Client: The target is an anti-sigma regulatory factor from Paenibacillaceae.

Target sequence: MEMELFNISRLSDAIYARQRGREMAKEIGFGIVDQTRIAFTISELTNSTATMHEMSHLMIGRLESEKGEAGIELTLVGEDNCFLDLELKWIAVWSEEWDITVNRKRGTCFSLRKWIPLPYGMETTSMKMQHFALGEE

Starting minibinder: LRSKLFNALIQLAELVKQGDIEKIRALASEYPGIDFEIDDEDDDDPFIFAELVDDDEDEDPKYAGIANGQVLYFEDNEFYEMDIDEFLAAQ

Structure prediction before any mutation:
């Protein structure tokens, strides 16, 4: 599992995180339009926290599902009451595009996950191939 | 009246349509308040991202890009995507 941590305290930190996150999305296999959308999301999350003069951490991680789908996860970590004013906005803006979870047990973890869908017919073809393989036995 | 980023985006779109990546890199000197990220590893479909980094103005949009023959920008908490030709025709 590959993950990279970014300490966000000023605009230059946010710019670096955007650049690295875009590069990671490219390495994962996201198309160039999705790379751009991921970059927008990273910038919005990190610039908002940088302007709040609060130290925050962004984690960017590679995901893999049991079906073989590759994905990316963005996790913004802050203190207990961080992001309250922005949270509803972020959910409204990103909920159609990203899988979103929020955890407040120990500080705040705002997590977003995006997946590269399997090509049309690949999952069906894989299921048919698995079915045939099982039938051989 | 158009914002600084939007004016830059129009110029970027024109240059991408012409296929002039070197002039796109030169554009950065004309817009010191904008951070440009350009990845032209794929000659056919370069990644171009522009971000307003000048904190003196509360302008919208703050982020824009060009990828896959599309212009993309984030304004009023919405993501816009359209063909370069469609974008330029609307200007």
């Amino acid at each position: 599992m590959e993950m990279e941590l970014f300490n966000i305290s000023r605009l230059s930190d946010a710019i670096y995180a955007r650049q690295r996150g875009r590069e990671m999305a490219k390495e994962i296999g996201f198309g160039i339009v999705d790379q751009t959308r991921i970059a927008f999301t990273i910038s919005e999350l990190t610039n908002s926290t940088a302007t709040m003069h609060e130290m925050s951490h962004l984690m960017i991680g590679r995901l893999e599902s049991e079906k073989g789908e590759a994905g990316i996860e963005l996790t913004l970590v802050g203190e207990d009451n961080c992001f309250l004013d922005l949270e509803l906005k972020w959910i409204a803006v990103w909920s159609e595009e990203w899988d979103i979870t929020v955890n407040r047990k120990r500080g705040t973890c705002f997590s977003l996950r995006k997946w590269i869908p399997l090509p049309y017919g690949m999952e069906t073809t894989s299921m048919k191939m698995q079915h045939f393989a099982l039938g051989e036995e | 009246l158009r914002s600084k980023l939007f004016n830059a985006l129009i110029q970027l779109a024109e240059l991408v349509k012409q296929g002039d990546i070197e002039k796109i890199r030169a554009l950065a000197s004309e817009y010191p308040g904008i951070d440009f990220e350009i990845d032209d590893e794929d000659d056919d479909d370069p990644f171009i991202f522009a971000e307003l980094v000048d904190d003196d103005e509360d302008e919208d949009p703050k982020y824009a890009g060009i990828a896959n023959g599309q212009v993309l920008y984030f304004e009023d908490n919405e993501f816009y995507e359209m063909d370069i030709d469609e974008f330029l025709a609307a200007q």

Consultant: All structures and binding outcomes here are computed predictions, not laboratory measurements.

Client: The binder's Ala67, in strand 3, touches target Ile32. Does the p.Ala67Leu mutant gain or lose predicted affinity?

Consultant: It loses a great deal, and no reliable bound arrangement emerges. Leucine probably needs more room than this spot offers. The starting design remains the template, the best design so far.

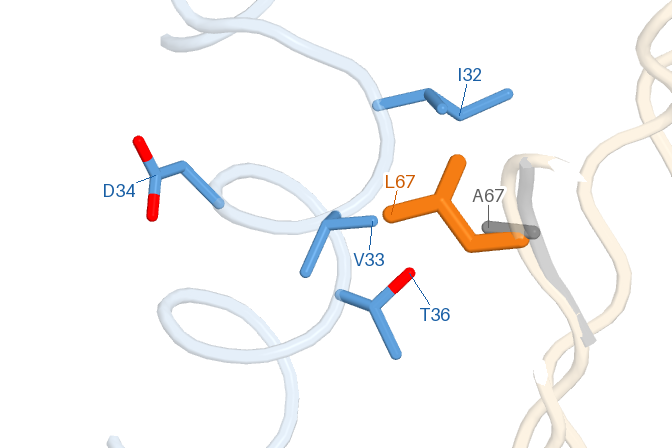
The p.Ala67Leu mutant laid onto the template's pose near target Ile32, Val33 and Thr36, with the old side chain gray, the new one orange and target residues blue. Here and below, any dashes link polar atoms that lie close in one sampled model; the text follows the consensus of the predictions, so the two can differ.

Client: Binder Phe47 in strand 2 meets target Arg22, Ile32, Gln35 and Thr36, while Leu72 in strand 4 meets Thr36 and Phe40. Do p.Phe47Tyr and p.Leu72Phe together improve or worsen binding?

Consultant: They improve predicted binding, and this mutant becomes the template. Tyr47 keeps the old contacts except Gln35, and Phe72 adds target Val33. Binder Asn68 now touches Ile32 as Asp45 leaves it, and binder Glu51 loses its hydrogen bond to Ser43. The larger ring at 72 may cover the hydrophobic patch better, but neither substitution can be credited alone.

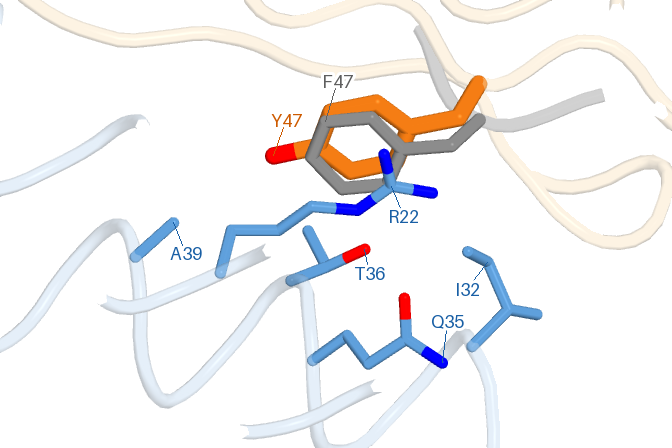
The p.Phe47Tyr substitution beside target Arg22, Ile32, Gln35 and Thr36.

Client: Binder Ala28, in helix 2, has no lasting contact with the target. Would p.Ala28Leu bind less well than the template?

Consultant: Yes, it is predicted to bind less well. Leu28 makes no lasting contact either, so the interface offers no explanation. The extra bulk might disturb the binder's own fold.

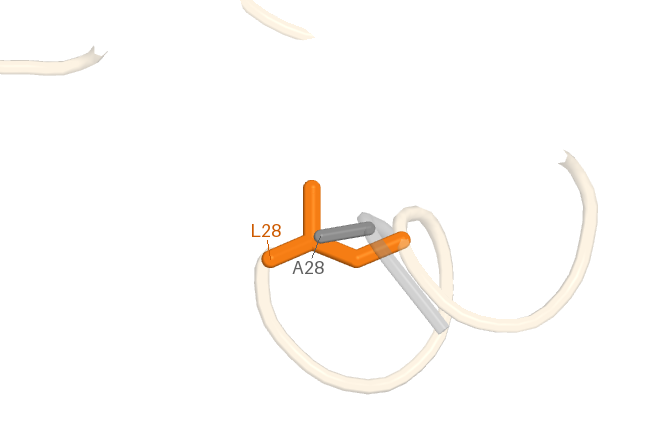
The p.Ala28Leu substitution, with no target residue close enough to show.

Client: Binder Tyr47 lies against target Arg22, Ile32 and Thr36, and Phe74 in strand 4 against Phe40 and Glu44. What would you expect from p.Tyr47Phe with p.Phe74Ile?

Consultant: Expect roughly unchanged binding, so the template stays. Phe47 has the same partners as tyrosine, and Ile74 keeps its neighbors while adding target Trp90. Unless the effects cancel, neither the hydroxyl at 47 nor the ring at 74 seems essential.

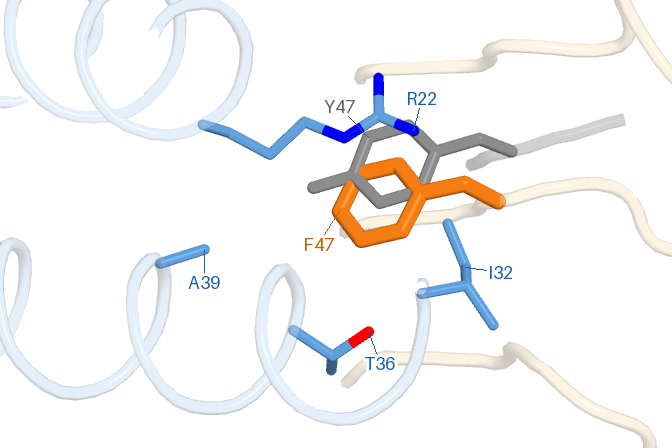
The p.Tyr47Phe substitution near target Arg22, Ile32 and Thr36.

Client: Binder Asp35 in strand 1 touches target Ile15 and forms a salt bridge with Arg18. Binder Asn68, in a loop, touches Ile32 and Val33. How does p.Asp35Glu with p.Asn68Asp change binding?

Consultant: It leaves predicted binding about as is, and neither is kept. Glu35 retains Ile15 but loses the salt bridge, and Asp68 retains only Ile32. That bridge may be dispensable because binder Glu37 and Glu51 also pair with Arg18.

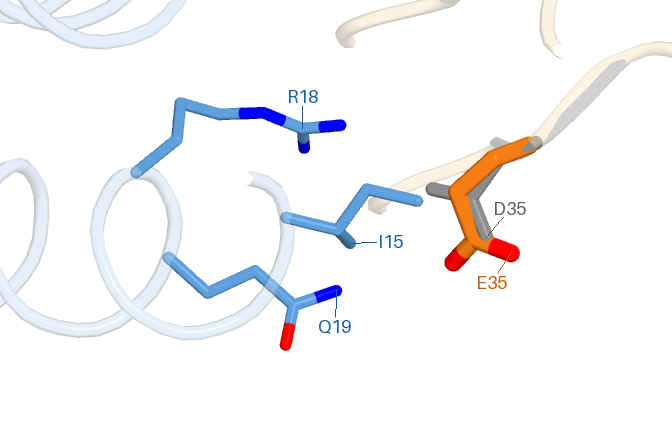
The p.Asp35Glu substitution near target Ile15, Arg18 and Gln19.

Client: Binder Phe49 in strand 2 rests against target Arg18, Ala39 and Phe40, and Phe72 against Val33, Thr36 and Phe40. Does the mutant with p.Phe49His and p.Phe72Pro gain or lose affinity?

Consultant: It loses heavily in the prediction, which yields no trustworthy complex. Histidine is more polar than phenylalanine, and proline lacks the backbone NH that strands use to pair. Either could be responsible.

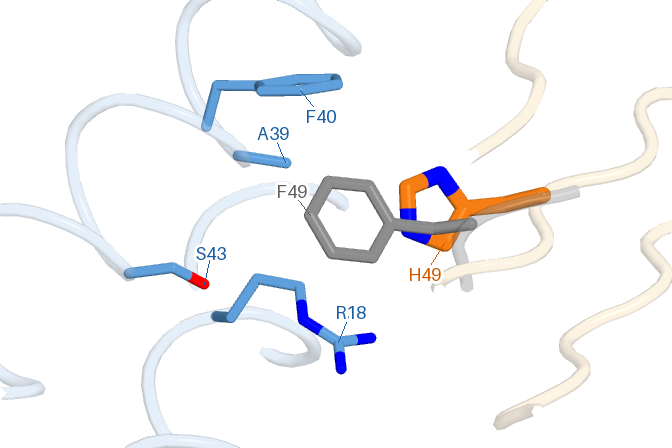
The p.Phe49His substitution laid onto the template's pose near target Arg18, Ala39 and Phe40.

Client: Binder Ala67 still touches target Ile32. Does p.Ala67Val improve or worsen binding?

Consultant: It sharply worsens predicted binding. Val67 reaches target Thr36 as well as Ile32, and binder Glu51 regains its hydrogen bond to Ser43, but binder Phe72 loses target Phe40. Together with the leucine result, this suggests that bulk at 67 crowds the neighboring hydrophobic contacts.

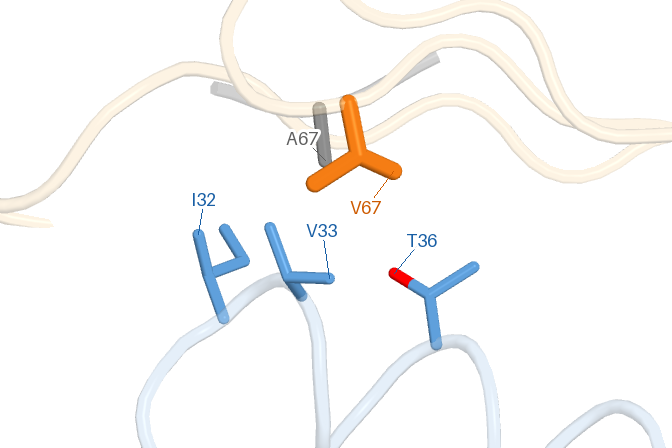
The p.Ala67Val substitution near target Ile32, Val33 and Thr36.

Client: Binder Phe79, in strand 5, sits against target Arg37 and Phe40. Would p.Phe79Trp bind less well than the template?

Consultant: Yes, less well, according to the prediction. Trp79 touches the same residues, so the contacts don't explain the loss. Its double ring may simply fit the space poorly.

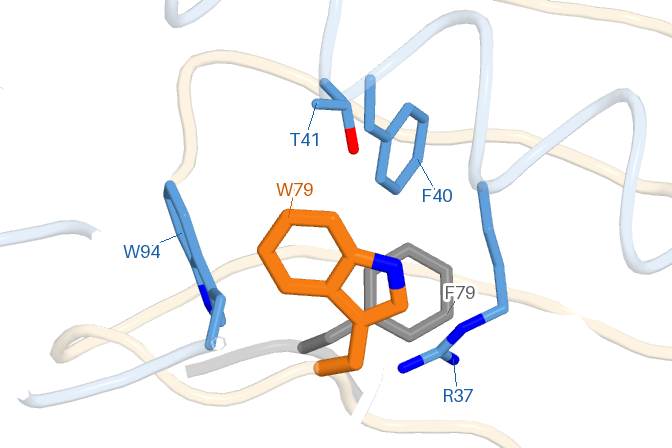
The p.Phe79Trp substitution near target Arg37, Phe40 and Trp94.

Client: What would you expect from p.Phe49Tyr alone, at the binder ring that meets target Arg18, Ala39 and Phe40?

Consultant: Expect much weaker binding, with no dependable placement on the target. Only a hydroxyl is added, so the pocket is probably too snug for it, or leaves it buried without a hydrogen-bond partner.

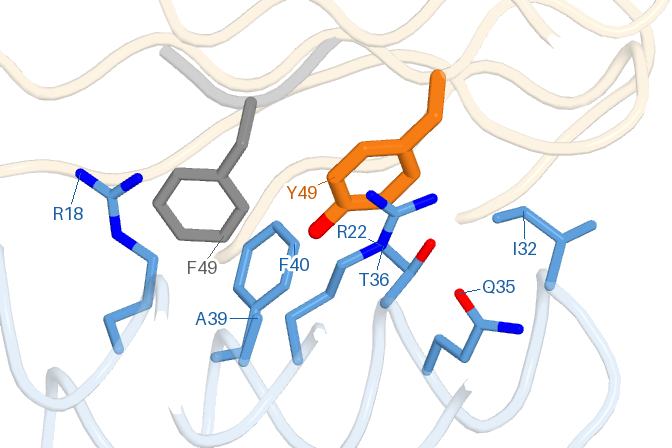
The p.Phe49Tyr mutant laid onto the template's pose near target Arg18, Arg22, Ala39 and Phe40.

Client: Binder Glu37, in strand 1, forms a salt bridge with target Arg18 and touches Gln19. How does p.Glu37Val change binding?

Consultant: It severely erodes predicted binding, and the mutant finds no convincing position on the target. Valine suits strands, but it is short and uncharged, so losing the pairing with Arg18 is a likely cause.

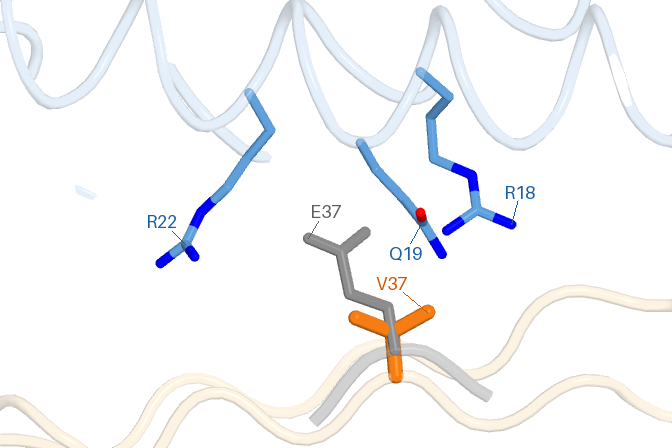
The p.Glu37Val mutant laid onto the template's pose near target Arg18, Gln19 and Arg22.

Client: Binder Glu81, in strand 5, forms a salt bridge with target Arg37. Does p.Glu81Leu gain or lose affinity?

Consultant: It loses predicted affinity. Leu81 gives up the bridge and touches target Val33. Meanwhile binder Phe72 loses Val33 and Phe40, and binder Phe49 also loses Phe40. The new hydrophobic contact apparently cannot repay the lost charge pair and the loosened center.

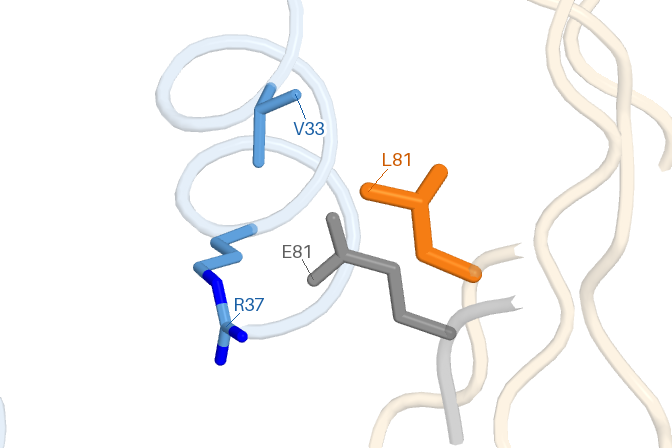
The p.Glu81Leu substitution beside target Val33 and Arg37.

Client: Back to binder Phe79, against target Arg37 and Phe40. Does p.Phe79Tyr improve or worsen binding?

Consultant: It improves predicted binding and becomes the template. Tyr79 keeps Phe40 and trades Arg37 for target Trp94. Binder Phe74 now touches Trp90, while binder Ala67 slips off Ile32. A single ring with a polar tip seems to settle toward the target's tryptophans in a way the bulkier Trp79 does not.

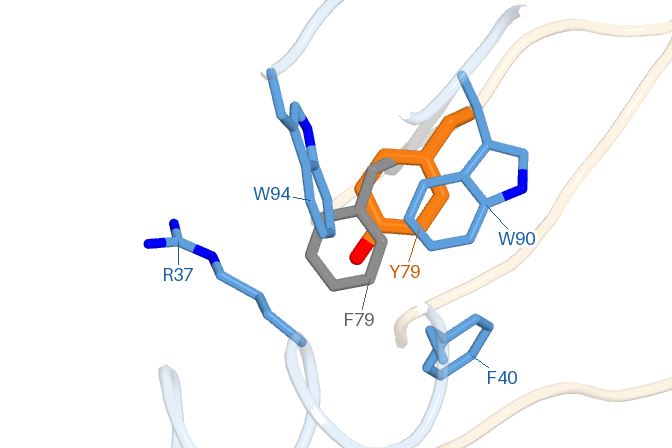
The p.Phe79Tyr substitution among target Arg37, Phe40, Trp90 and Trp94.

Client: Binder Glu51 in strand 2 pairs with target Arg18 and hydrogen-bonds to Asn47. Binder Asn77, in a loop, only grazes Lys89. Would p.Glu51Gln with p.Asn77Gly bind less well?

Consultant: No, about as well by prediction, so the template stays. Gln51 loses the salt bridge, keeps the hydrogen bond and touches target Ile15, while Gly77 has no regular partner. Binder Phe74 shifts from Trp90 to Glu44. A neutral polar group appears sufficient at 51.

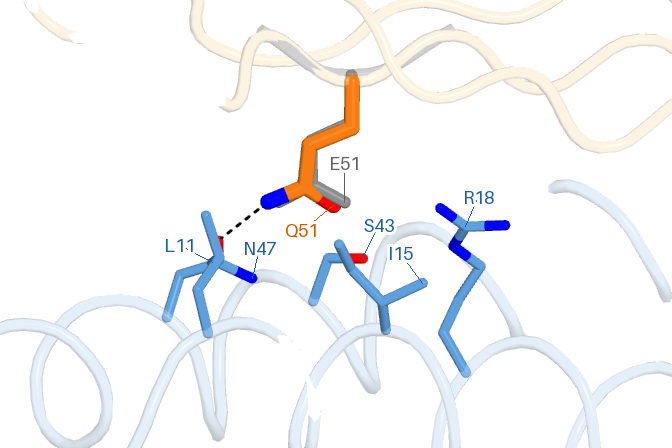
The p.Glu51Gln substitution near target Ile15, Arg18, Ser43 and Asn47.

Client: Binder Ser29, in helix 2, makes no consistent contact with the target. What would you expect from p.Ser29Lys?

Consultant: Expect much the same binding, so it is not carried forward. Lys29 also stays clear of the target, and its charge probably sits harmlessly in solvent.

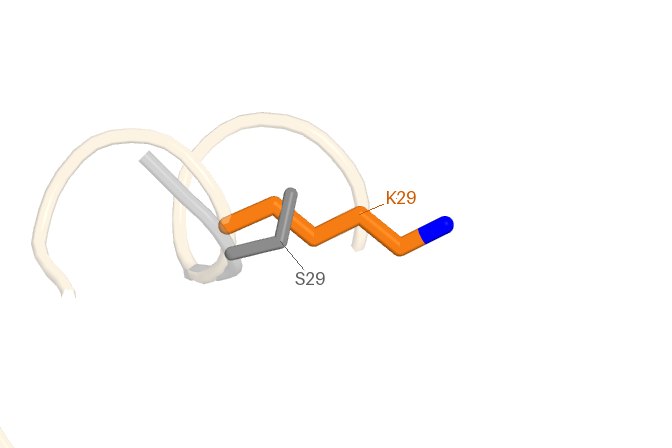
The p.Ser29Lys substitution, with no target residue near enough to draw.

Client: Binder Glu37 pairs with target Arg18 and touches Gln19, and binder Glu41, in a loop, pairs with Lys26. How does p.Glu37Asp with p.Glu41Leu change binding?

Consultant: It erodes predicted binding. Asp37 keeps Gln19 but loses Arg18, and Leu41 no longer engages the target. Binder Asp40 picks up salt bridges to Arg22 and Lys26, and binder Phe74 touches Glu44, without making up the difference. Aspartate may be too short at 37, which would agree with the valine result, though Leu41 could share the blame.

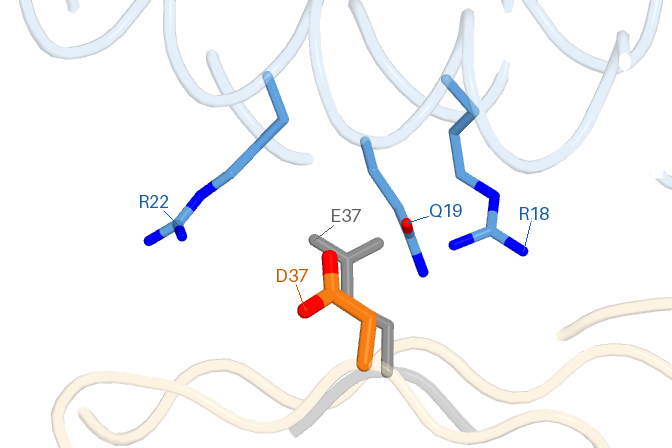
The p.Glu37Asp substitution near target Arg18, Gln19 and Arg22.

Client: Binder Glu30 in helix 2 has no lasting target contact, and Asn77 just brushes target Lys89. Does p.Glu30Gln with p.Asn77Gly gain or lose affinity?

Consultant: Neither; predicted affinity is essentially unchanged, and the template stands. Neither new residue engages the target consistently, so both positions probably contribute little.

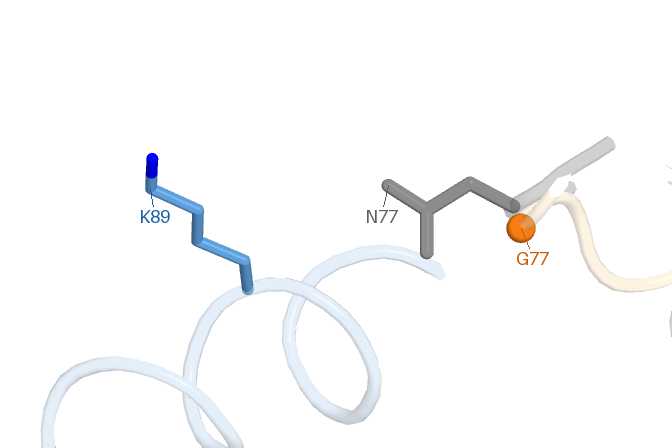
The p.Asn77Gly substitution near target Lys89.

Client: Binder Phe49 rests against target Arg18, Ala39 and Phe40. Does p.Phe49Asp improve or worsen binding?

Consultant: It worsens predicted binding. Asp49 forms salt bridges with Arg18 and Arg22 but abandons Ala39 and Phe40. Binder Asp39 loses Arg22, and Glu37 loses Gln19. Binder Asp45, Glu51 and Val53 gain contacts with target Ile32, Ser43 and Ile15, respectively. The new charge pairs seem a poor replacement for a well-fitted nonpolar ring, though they may explain why aspartate does less harm than tyrosine.

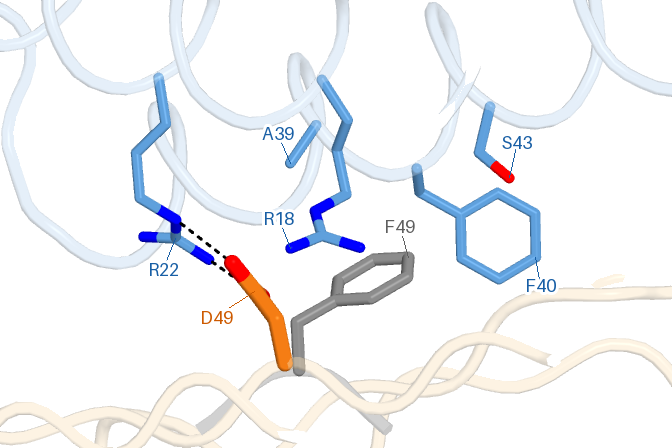
The p.Phe49Asp substitution near target Arg18, Arg22, Ala39 and Phe40.

Client: Which design comes out best overall?

Consultant: The template carrying p.Phe47Tyr, p.Leu72Phe and p.Phe79Tyr. It is predicted to bind better than the starting design, with a confidently modelled interface.

Final sequence: LRSKLFNALIQLAELVKQGDIEKIRALASEYPGIDFEIDDEDDDDPYIFAELVDDDEDEDPKYAGIANGQVFYFEDNEYYEMDIDEFLAAQ

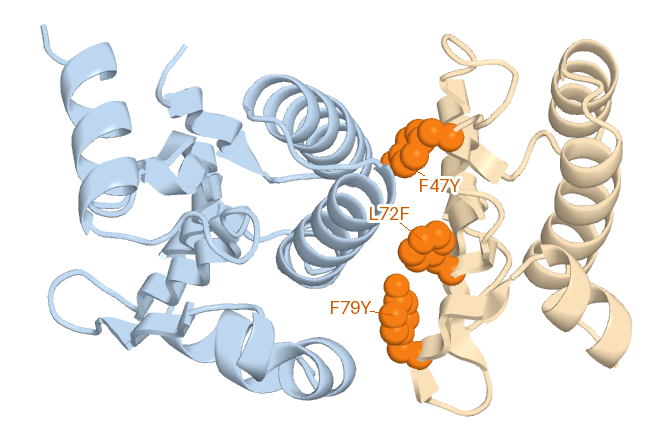
The final complex, with the target pale blue, the binder pale orange and the side chains that differ from the start as orange spheres.

Client: What does this target want from a binder?

Consultant: The predictions favor a sheet that lays closely fitted aromatic rings across the target's helices, bordered by acidic residues. Target Phe40 is the hub, touched by binder Phe49, Tyr63, Phe72, Phe74 and Tyr79. Phenylalanine is preferred at 49, and tyrosine at 79, where it reaches target Trp94. Binder Tyr47 and Phe72, favored as a pair, cover the patch around target Ile32, Val33 and Thr36. There seems to be latitude for phenylalanine at 47 and isoleucine at 74.

At the border, the predictions favor glutamate at binder 37 for target Arg18 and at 81 for Arg37. Binder Asp39 and Glu41 meet Arg22 and Lys26, though their individual worth is untested. Binder positions 29, 30, 35, 51, 68 and 77 appear to tolerate the substitutions tried.

The predictions argue against enlarging binder Ala67 or Ala28, adding polarity at 49, putting tryptophan at 79, or trading Glu37 or Glu81 for a hydrophobic side chain. Proline within strand 4 is also suspect, although it is never tried alone.